# Designing a minibinder against a Rhodobacterales pentapeptide repeat-containing protein

Target sequence: MLGRCSGCTFEQMDLTGRKLTGIDLTEAQLRDVDFSEAGLNLSLFDQATLENVSFASADLTGASFTGAKLINVTFENAVLKAAVFEDAILIDTDLDAGIYCNTQVPDETMVSTECD

Starting binder, 93 residues: SEEIYQVVLKYAMDFVDVVSNNLKTKEQYKKYFKFFKNLRKDWFEQVKDGKSAEEIRKDLIKKTEDYYNKNKSKMSDKLKGVFQKFIEDLKKL

The site on this pentapeptide repeat-containing protein is mostly loops. The target offers hydrophobic side chains (Leu42, Leu44, Ala82, Val84, Met110), accessible backbone around Gly22 and Gly62, and charges at Arg4, Asp46, Lys81 and Glu108. The binder meets it with helices 1 and 2.

All structures and changes in binding here are computed predictions, not measurements. Each candidate is compared with its parent, the best design up to that point.

## Val16 to Glu

The Val16 to Glu candidate is predicted to bind far worse than the parent. The helix 1 valine lightly brushes the target's Leu42, Thr61, Gly62 and Ala82, while the glutamate version yields no reliable complex. Burying a carboxylate among these uncharged residues is probably costly.

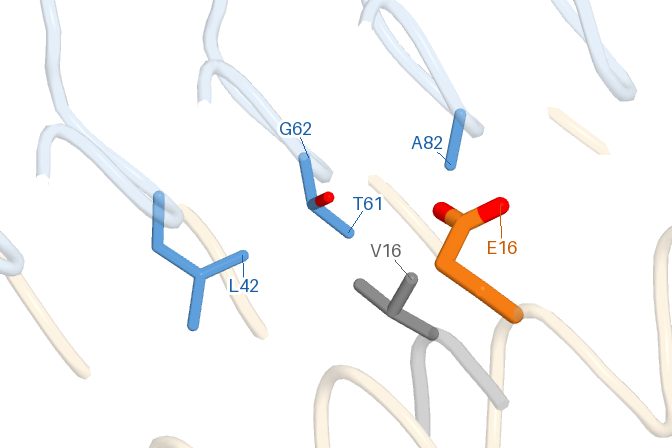
Val16 to Glu near target Leu42, Thr61, Gly62 and Ala82, with the old side chain gray, the new one orange and target residues blue. The close-ups each come from a single predicted structure, whose polar contacts are dashed; the discussion ignores those that don't recur across predictions.

## Leu9 to Tyr

Changing Leu9 to Tyr is expected to lower binding. Leu9, on helix 1, rests against the target's Gly22, and with tyrosine the binder cannot be placed with confidence. Packing against glycine means lying close to backbone, which may leave too little room for a ring.

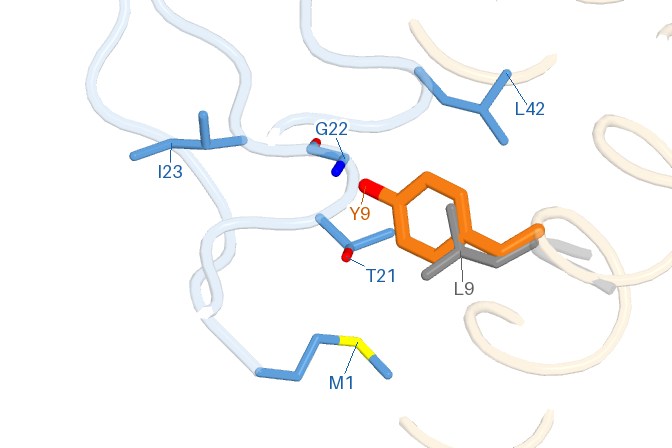
Leu9 to Tyr, with target Met1, Thr21, Gly22, Ile23 and Leu42.

## Phe33 to Tyr

For Phe33 to Tyr, predicted affinity is similar to the parent's. This helix 2 ring still covers the target's Gly62 and Ser64, now hydrogen bonding to their backbone and reaching Val84. Binder Ala12 and Tyr29 lose packing, however, which may cancel the gain. Phenylalanine stays.

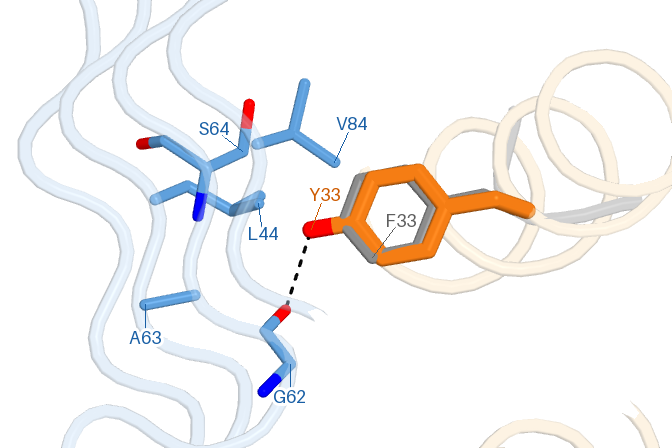
Phe33 to Tyr, with target Gly62, Ser64 and Val84.

## Ser20 to Leu and Gln84 to Glu

With Ser20 to Leu and Gln84 to Glu, the candidate is modelled to bind much as before. On helix 1, position 20 trades a backbone hydrogen bond to target Asn102 for packing against Lys81 and Ala82. Binder position 84, on helix 4, makes no lasting contact either way. Neither change is kept.

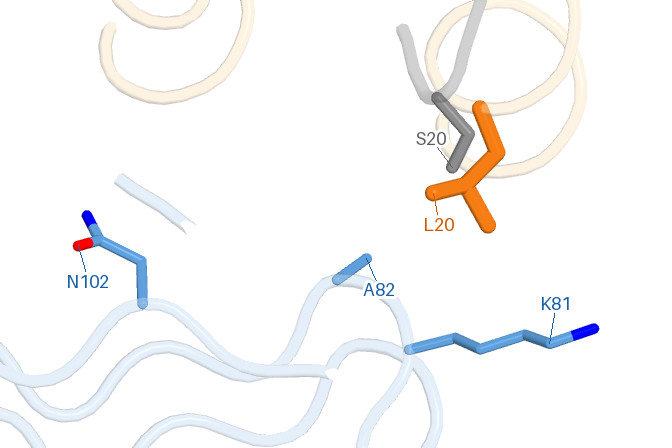
Ser20 to Leu, with target Lys81, Ala82 and Asn102.

## Lys37 to Phe

The Lys37 to Phe candidate's predicted affinity sinks below the parent's. The helix 2 lysine lies along target Leu44 and forms a salt bridge with Asp46. Phenylalanine gives no dependable binding mode, plausibly because it supplies hydrophobic surface without the charge.

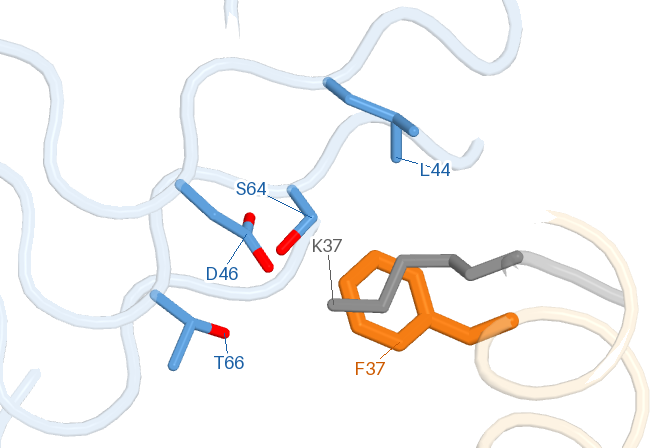
Lys37 to Phe, with target Leu44, Asp46, Ser64 and Thr66.

## Ser20 to Leu and Arg40 to Val

Together, Ser20 to Leu and Arg40 to Val perform far worse than the parent in the prediction, and no trustworthy complex emerges. Arg40, on helix 2, hydrogen bonds to the backbone of target Gly22 and Leu42, which a valine side chain cannot do. Since Leu20 is tolerated in the earlier pair, Val40 is the likelier cause, though it is not tested alone.

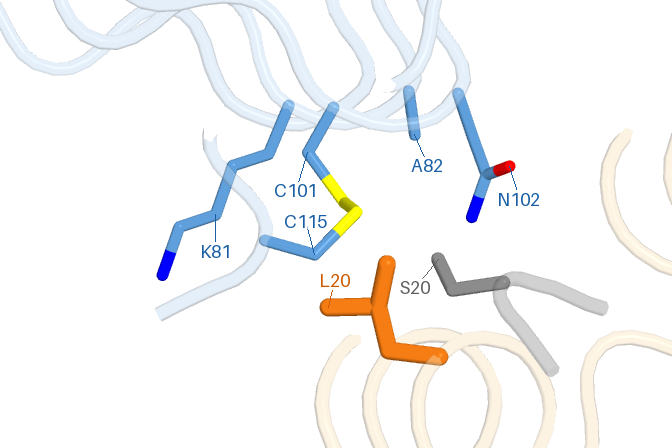
Ser20 to Leu, with target Lys81, Ala82, Cys101 and Asn102.

## Arg40 to Gln

Introducing Arg40 to Gln is predicted to raise binding. Glutamine keeps the hydrogen bond to the target's Leu42 backbone, giving up the one to Gly22 and the packing on Leu42 and Leu44. Meanwhile binder Leu9, Val16 and Phe44 gain contacts with target Leu42, Ala82 and Arg4, respectively. A shorter, neutral donor may let both helices settle more snugly. This candidate becomes the parent.

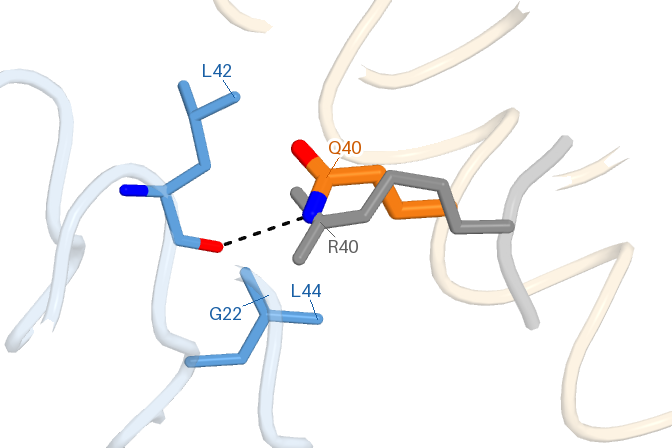
Arg40 to Gln, with target Gly22, Leu42 and Leu44.

## Phe44 to Asp

For Phe44 to Asp, computed affinity is far lower than the parent's. The helix 2 ring spreads across target Gly3, Arg4 and Asp24, whereas aspartate leaves the binder's placement uncertain. It probably sacrifices that broad packing and brings a negative charge toward target Asp24.

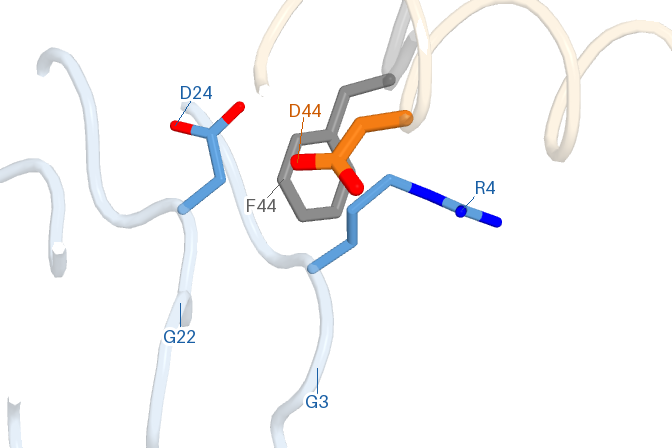
Phe44 to Asp, with target Gly3, Arg4, Gly22 and Asp24.

## Lys30 to Arg

With Lys30 to Arg, the binder is expected to hold the target about as well as before. Arginine keeps this helix 2 position's salt bridge to target Glu108 and adds one to Glu86. Ion pairs compete with water, which may explain the lack of benefit. Lysine stays.

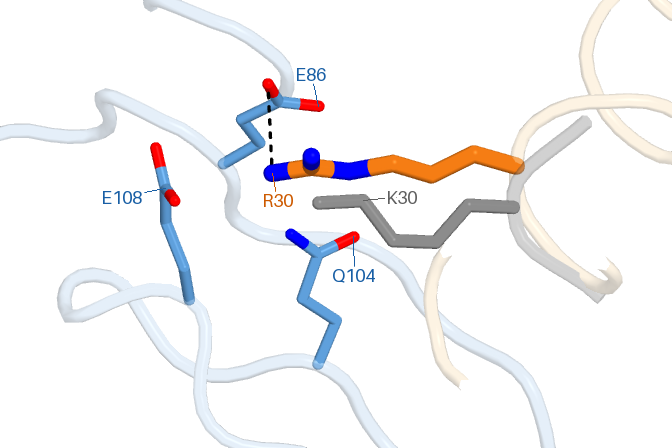
Lys30 to Arg, with target Glu86, Gln104 and Glu108.

## Tyr5 to Leu and Tyr29 to Phe

Predicted affinity stays level with the parent's after Tyr5 to Leu and Tyr29 to Phe. On helix 1, position 5 loses its packing and hydrogen bond at target Gly22. On helix 2, position 29 loses its hydrogen bond to target Ala82 but picks up Val84. Binder Gln40 also gains contacts with target Gly22 and Leu44. Gains and losses may balance, and the pair is not kept.

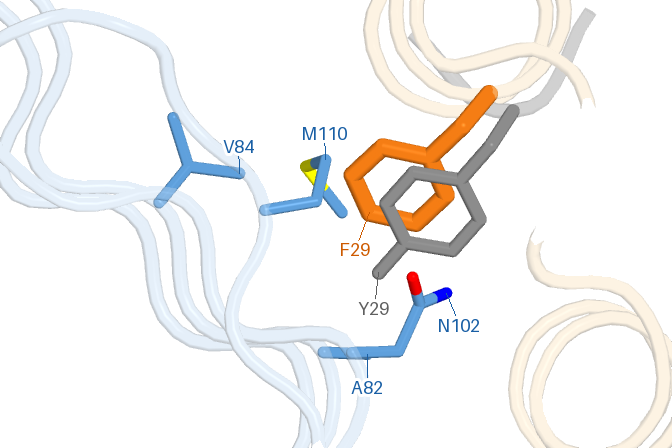
Tyr29 to Phe, with target Ala82, Val84, Asn102 and Met110.

## Glu45 to Asp and Lys48 to Glu

The candidate with Glu45 to Asp and Lys48 to Glu is predicted to outperform the parent. Both helix 2 positions face target Arg4. Asp45 preserves the existing salt bridge, and Glu48 forms another where lysine only grazed the arginine. Swapping a like charge for an opposite one is a plausible explanation, although neither change is isolated. Both carry forward.

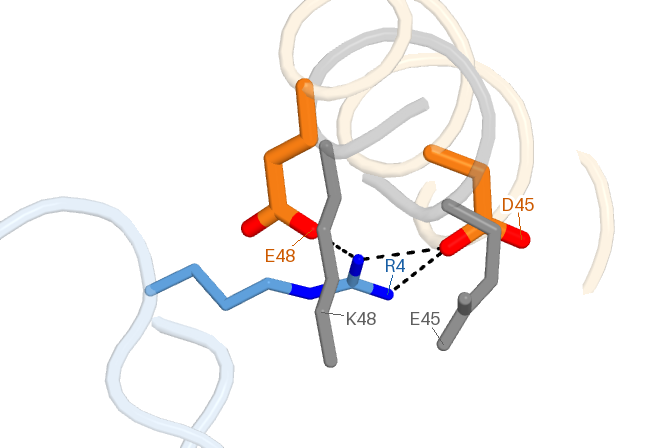
Glu45 to Asp and Lys48 to Glu, with target Arg4.

## Ser20 to Val

Changing Ser20 to Val is expected to leave binding about the same. Serine skims target Lys81, Cys101 and Asn102, while valine packs against Cys101. Binder Val19 gains packing on target Asn102, but binder Asp17 loses its salt bridge to Lys81. It looks like an even trade, and serine stays.

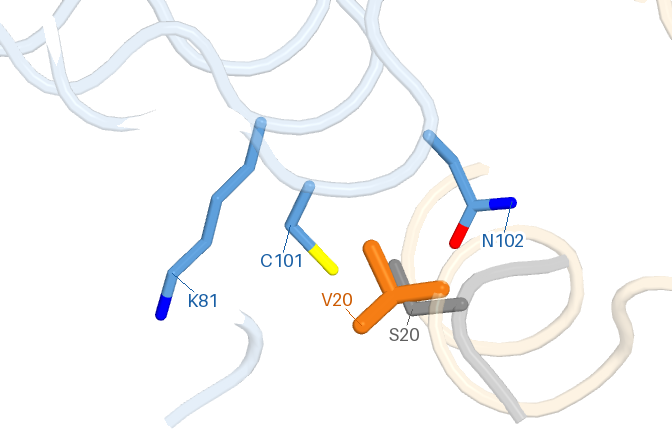
Ser20 to Val, with target Lys81, Cys101 and Asn102.

## Ala12 to Leu

For Ala12 to Leu, modelled affinity is far below the parent's. The helix 1 alanine fits against target Leu42, yet the larger leucine hardly contacts it. Binder Lys37 also loses its packing on target Asp46 and its hydrogen bond to Ser64, suggesting that the extra bulk shifts the whole binder.

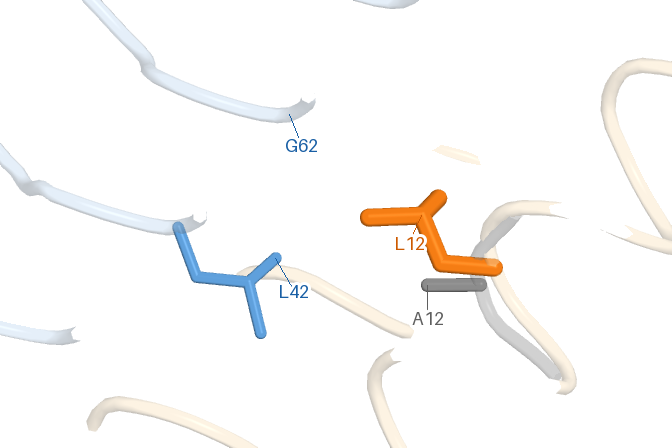
Ala12 to Leu near target Leu42 and Gly62, with the old binder overlaid on the new pose.

## Met13 to Tyr and Ser20 to His

With Met13 to Tyr and Ser20 to His, the candidate is predicted to bind less tightly. Met13, on helix 1, spans target Leu42 and Thr61, but tyrosine retains only Thr61. His20 reaches target Cys115. Flexible methionine may follow this surface better than a ring, though either change could be responsible.

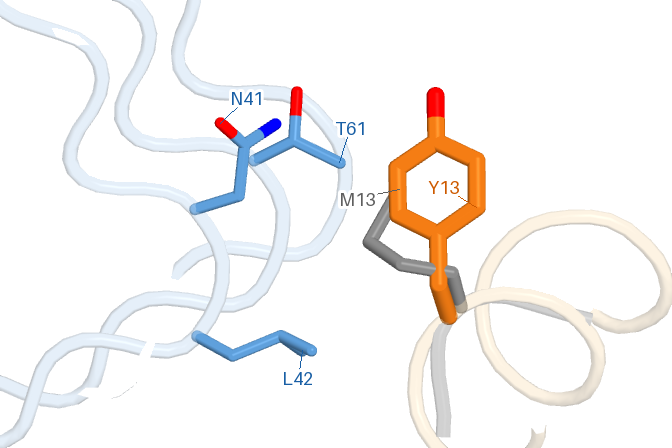
Met13 to Tyr, with target Asn41, Leu42 and Thr61.

## Tyr29 to Phe

With Tyr29 to Phe alone, predicted affinity rises above the parent's. The ring still packs against target Ala82, Val84 and Met110 and simply loses its hydrogen bond to the Ala82 backbone, so the contacts do not explain the gain. Perhaps that bond fails to repay the cost of burying the hydroxyl. Phe29 is kept. Losing Tyr5 may mask this benefit in the earlier pair, although the parents differ.

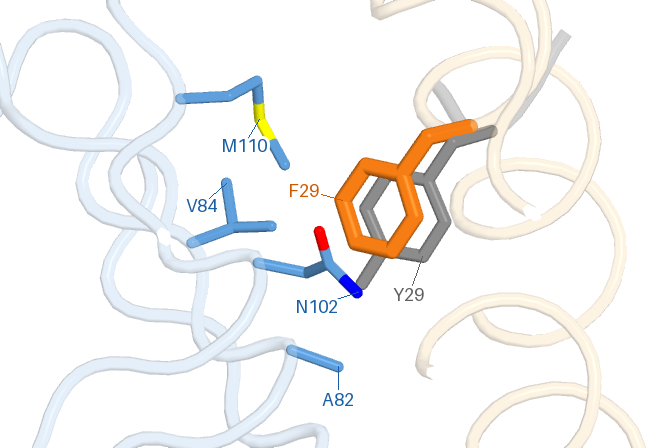
Tyr29 to Phe, beside target Ala82, Val84, Asn102 and Met110.

## Lys37 to Arg and Phe44 to Leu

The candidate with Lys37 to Arg and Phe44 to Leu fares far worse in the prediction, with no reliable docked arrangement. In the parent, Lys37 pairs with target Asp46 and hydrogen bonds to Ser64 and Thr66. Arginine may fit that network poorly, and leucine may cover less of target Gly3, Arg4 and Asp24 than the ring does. The effects cannot be separated.

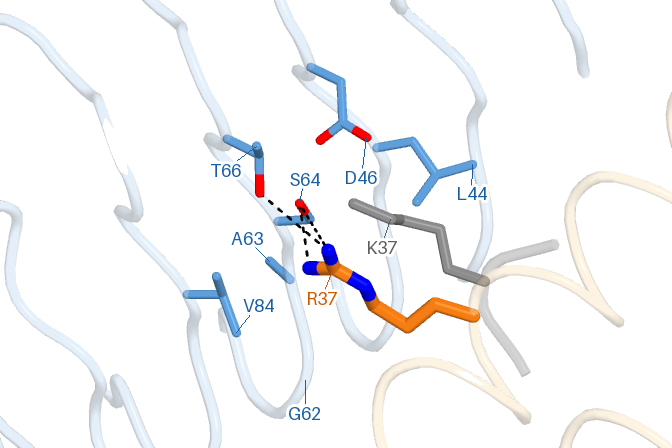
Lys37 to Arg, with target Leu44, Asp46, Ser64 and Thr66.

## Val16 to Trp and Asp17 to Tyr

Introducing Val16 to Trp and Asp17 to Tyr is expected to lower binding sharply. Tryptophan keeps valine's contacts with target Lys81 and Ala82 and adds Cys101, but Tyr17 gives up the Lys81 salt bridge without finding another partner. Binder Lys37 also loses packing on target Asp46. Crowding and the lost charge could both contribute.

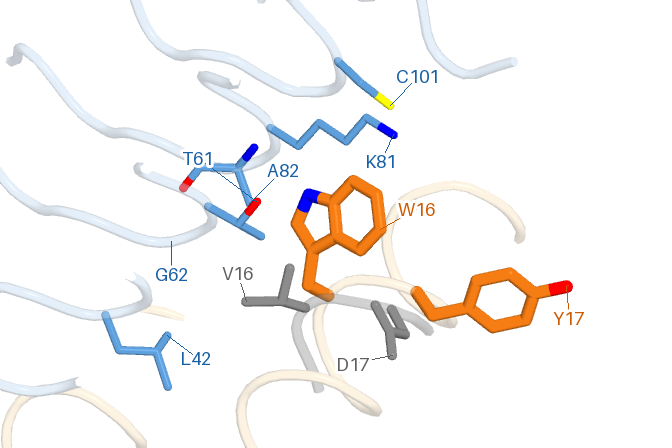
Val16 to Trp and Asp17 to Tyr, with target Lys81, Ala82 and Cys101.

## Phe44 to Gln and Asp45 to Trp

For Phe44 to Gln with Asp45 to Trp, computed affinity is far lower. Glutamine still touches target Arg4 but loses Gly3 and Asp24, while tryptophan drops the Arg4 salt bridge and makes no stable contact. Either loss could matter.

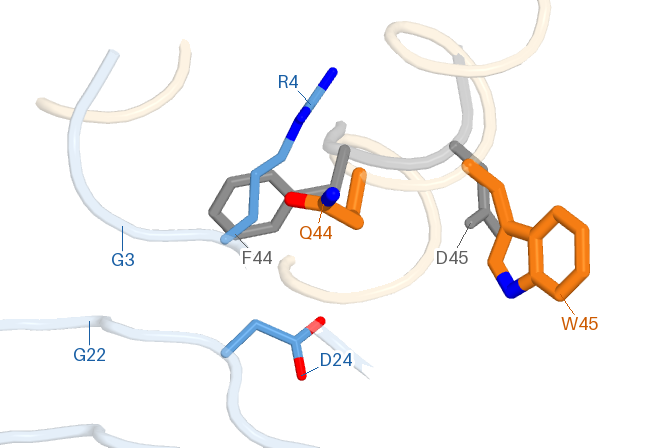
Phe44 to Gln and Asp45 to Trp, with target Gly3, Arg4, Gly22 and Asp24.

## Lys41 to Leu and Tyr67 to Glu

With Lys41 to Leu and Tyr67 to Glu, the candidate is predicted to bind more tightly. On helix 2, Leu41 keeps the packing against target Leu44 but loses a salt bridge to Asp46, and binder Val19 loses a backbone hydrogen bond to target Asn102. Position 67, on helix 3, has no steady contact before or after. These contacts do not account for the gain, though leucine may be the better hydrophobic partner for target Leu44. Both changes are kept, with neither tested alone.

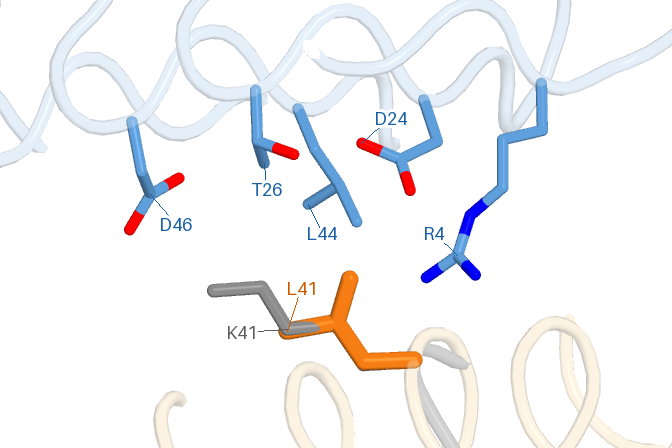
Lys41 to Leu, with target Thr26, Leu44 and Asp46.

## The best design and what this target wants

The last candidate is the best overall: SEEIYQVVLKYAMDFVDVVSNNLKTKEQFKKYFKFFKNLQLDWFDQVEDGKSAEEIRKDLIKKTEDEYNKNKSKMSDKLKGVFQKFIEDLKKL

It carries Tyr29 to Phe, Arg40 to Gln, Lys41 to Leu, Glu45 to Asp, Lys48 to Glu and Tyr67 to Glu. It is predicted to bind far better than the start, with a confidently modelled interface.

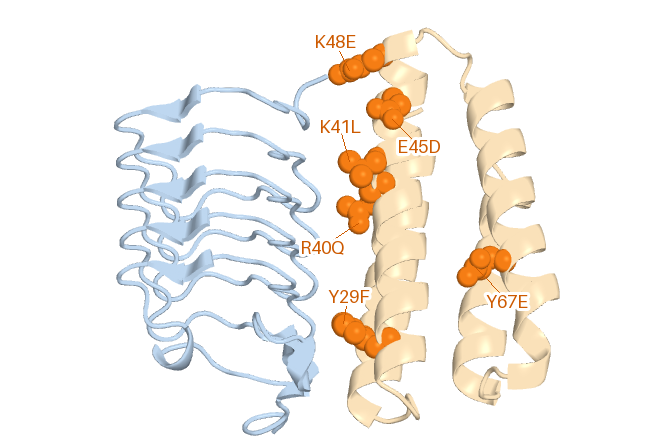
The whole final complex, with the target pale blue, the binder pale orange and side chains that differ from the start as orange spheres.

On binder helix 1, the predictions favor nonaromatic hydrophobic residues at Leu9, Ala12, Met13 and Val16, lying against target Gly22, Leu42, Thr61 and Ala82, with binder Tyr5 alongside at Gly22. On helix 2, they favor rings at 29, 33 and 44 for broad packing, and glutamine at 40 to hydrogen bond to the target's Leu42 backbone. Leucine fits at 41.

They also favor matched charges: binder Asp17 for target Lys81, a basic residue at 30 for Glu108, Lys37 for Asp46, and acids at 45 and 48 for Arg4. Binder position 20 is more forgiving.

The predictions argue against added bulk at binder positions 9 and 12, an acid at 16 or 44, and phenylalanine at 37. Paired changes also cast doubt on aromatics at 13, 16, 17 and 45 and on valine at 40. Every candidate that gives up Phe44 is predicted to bind far worse.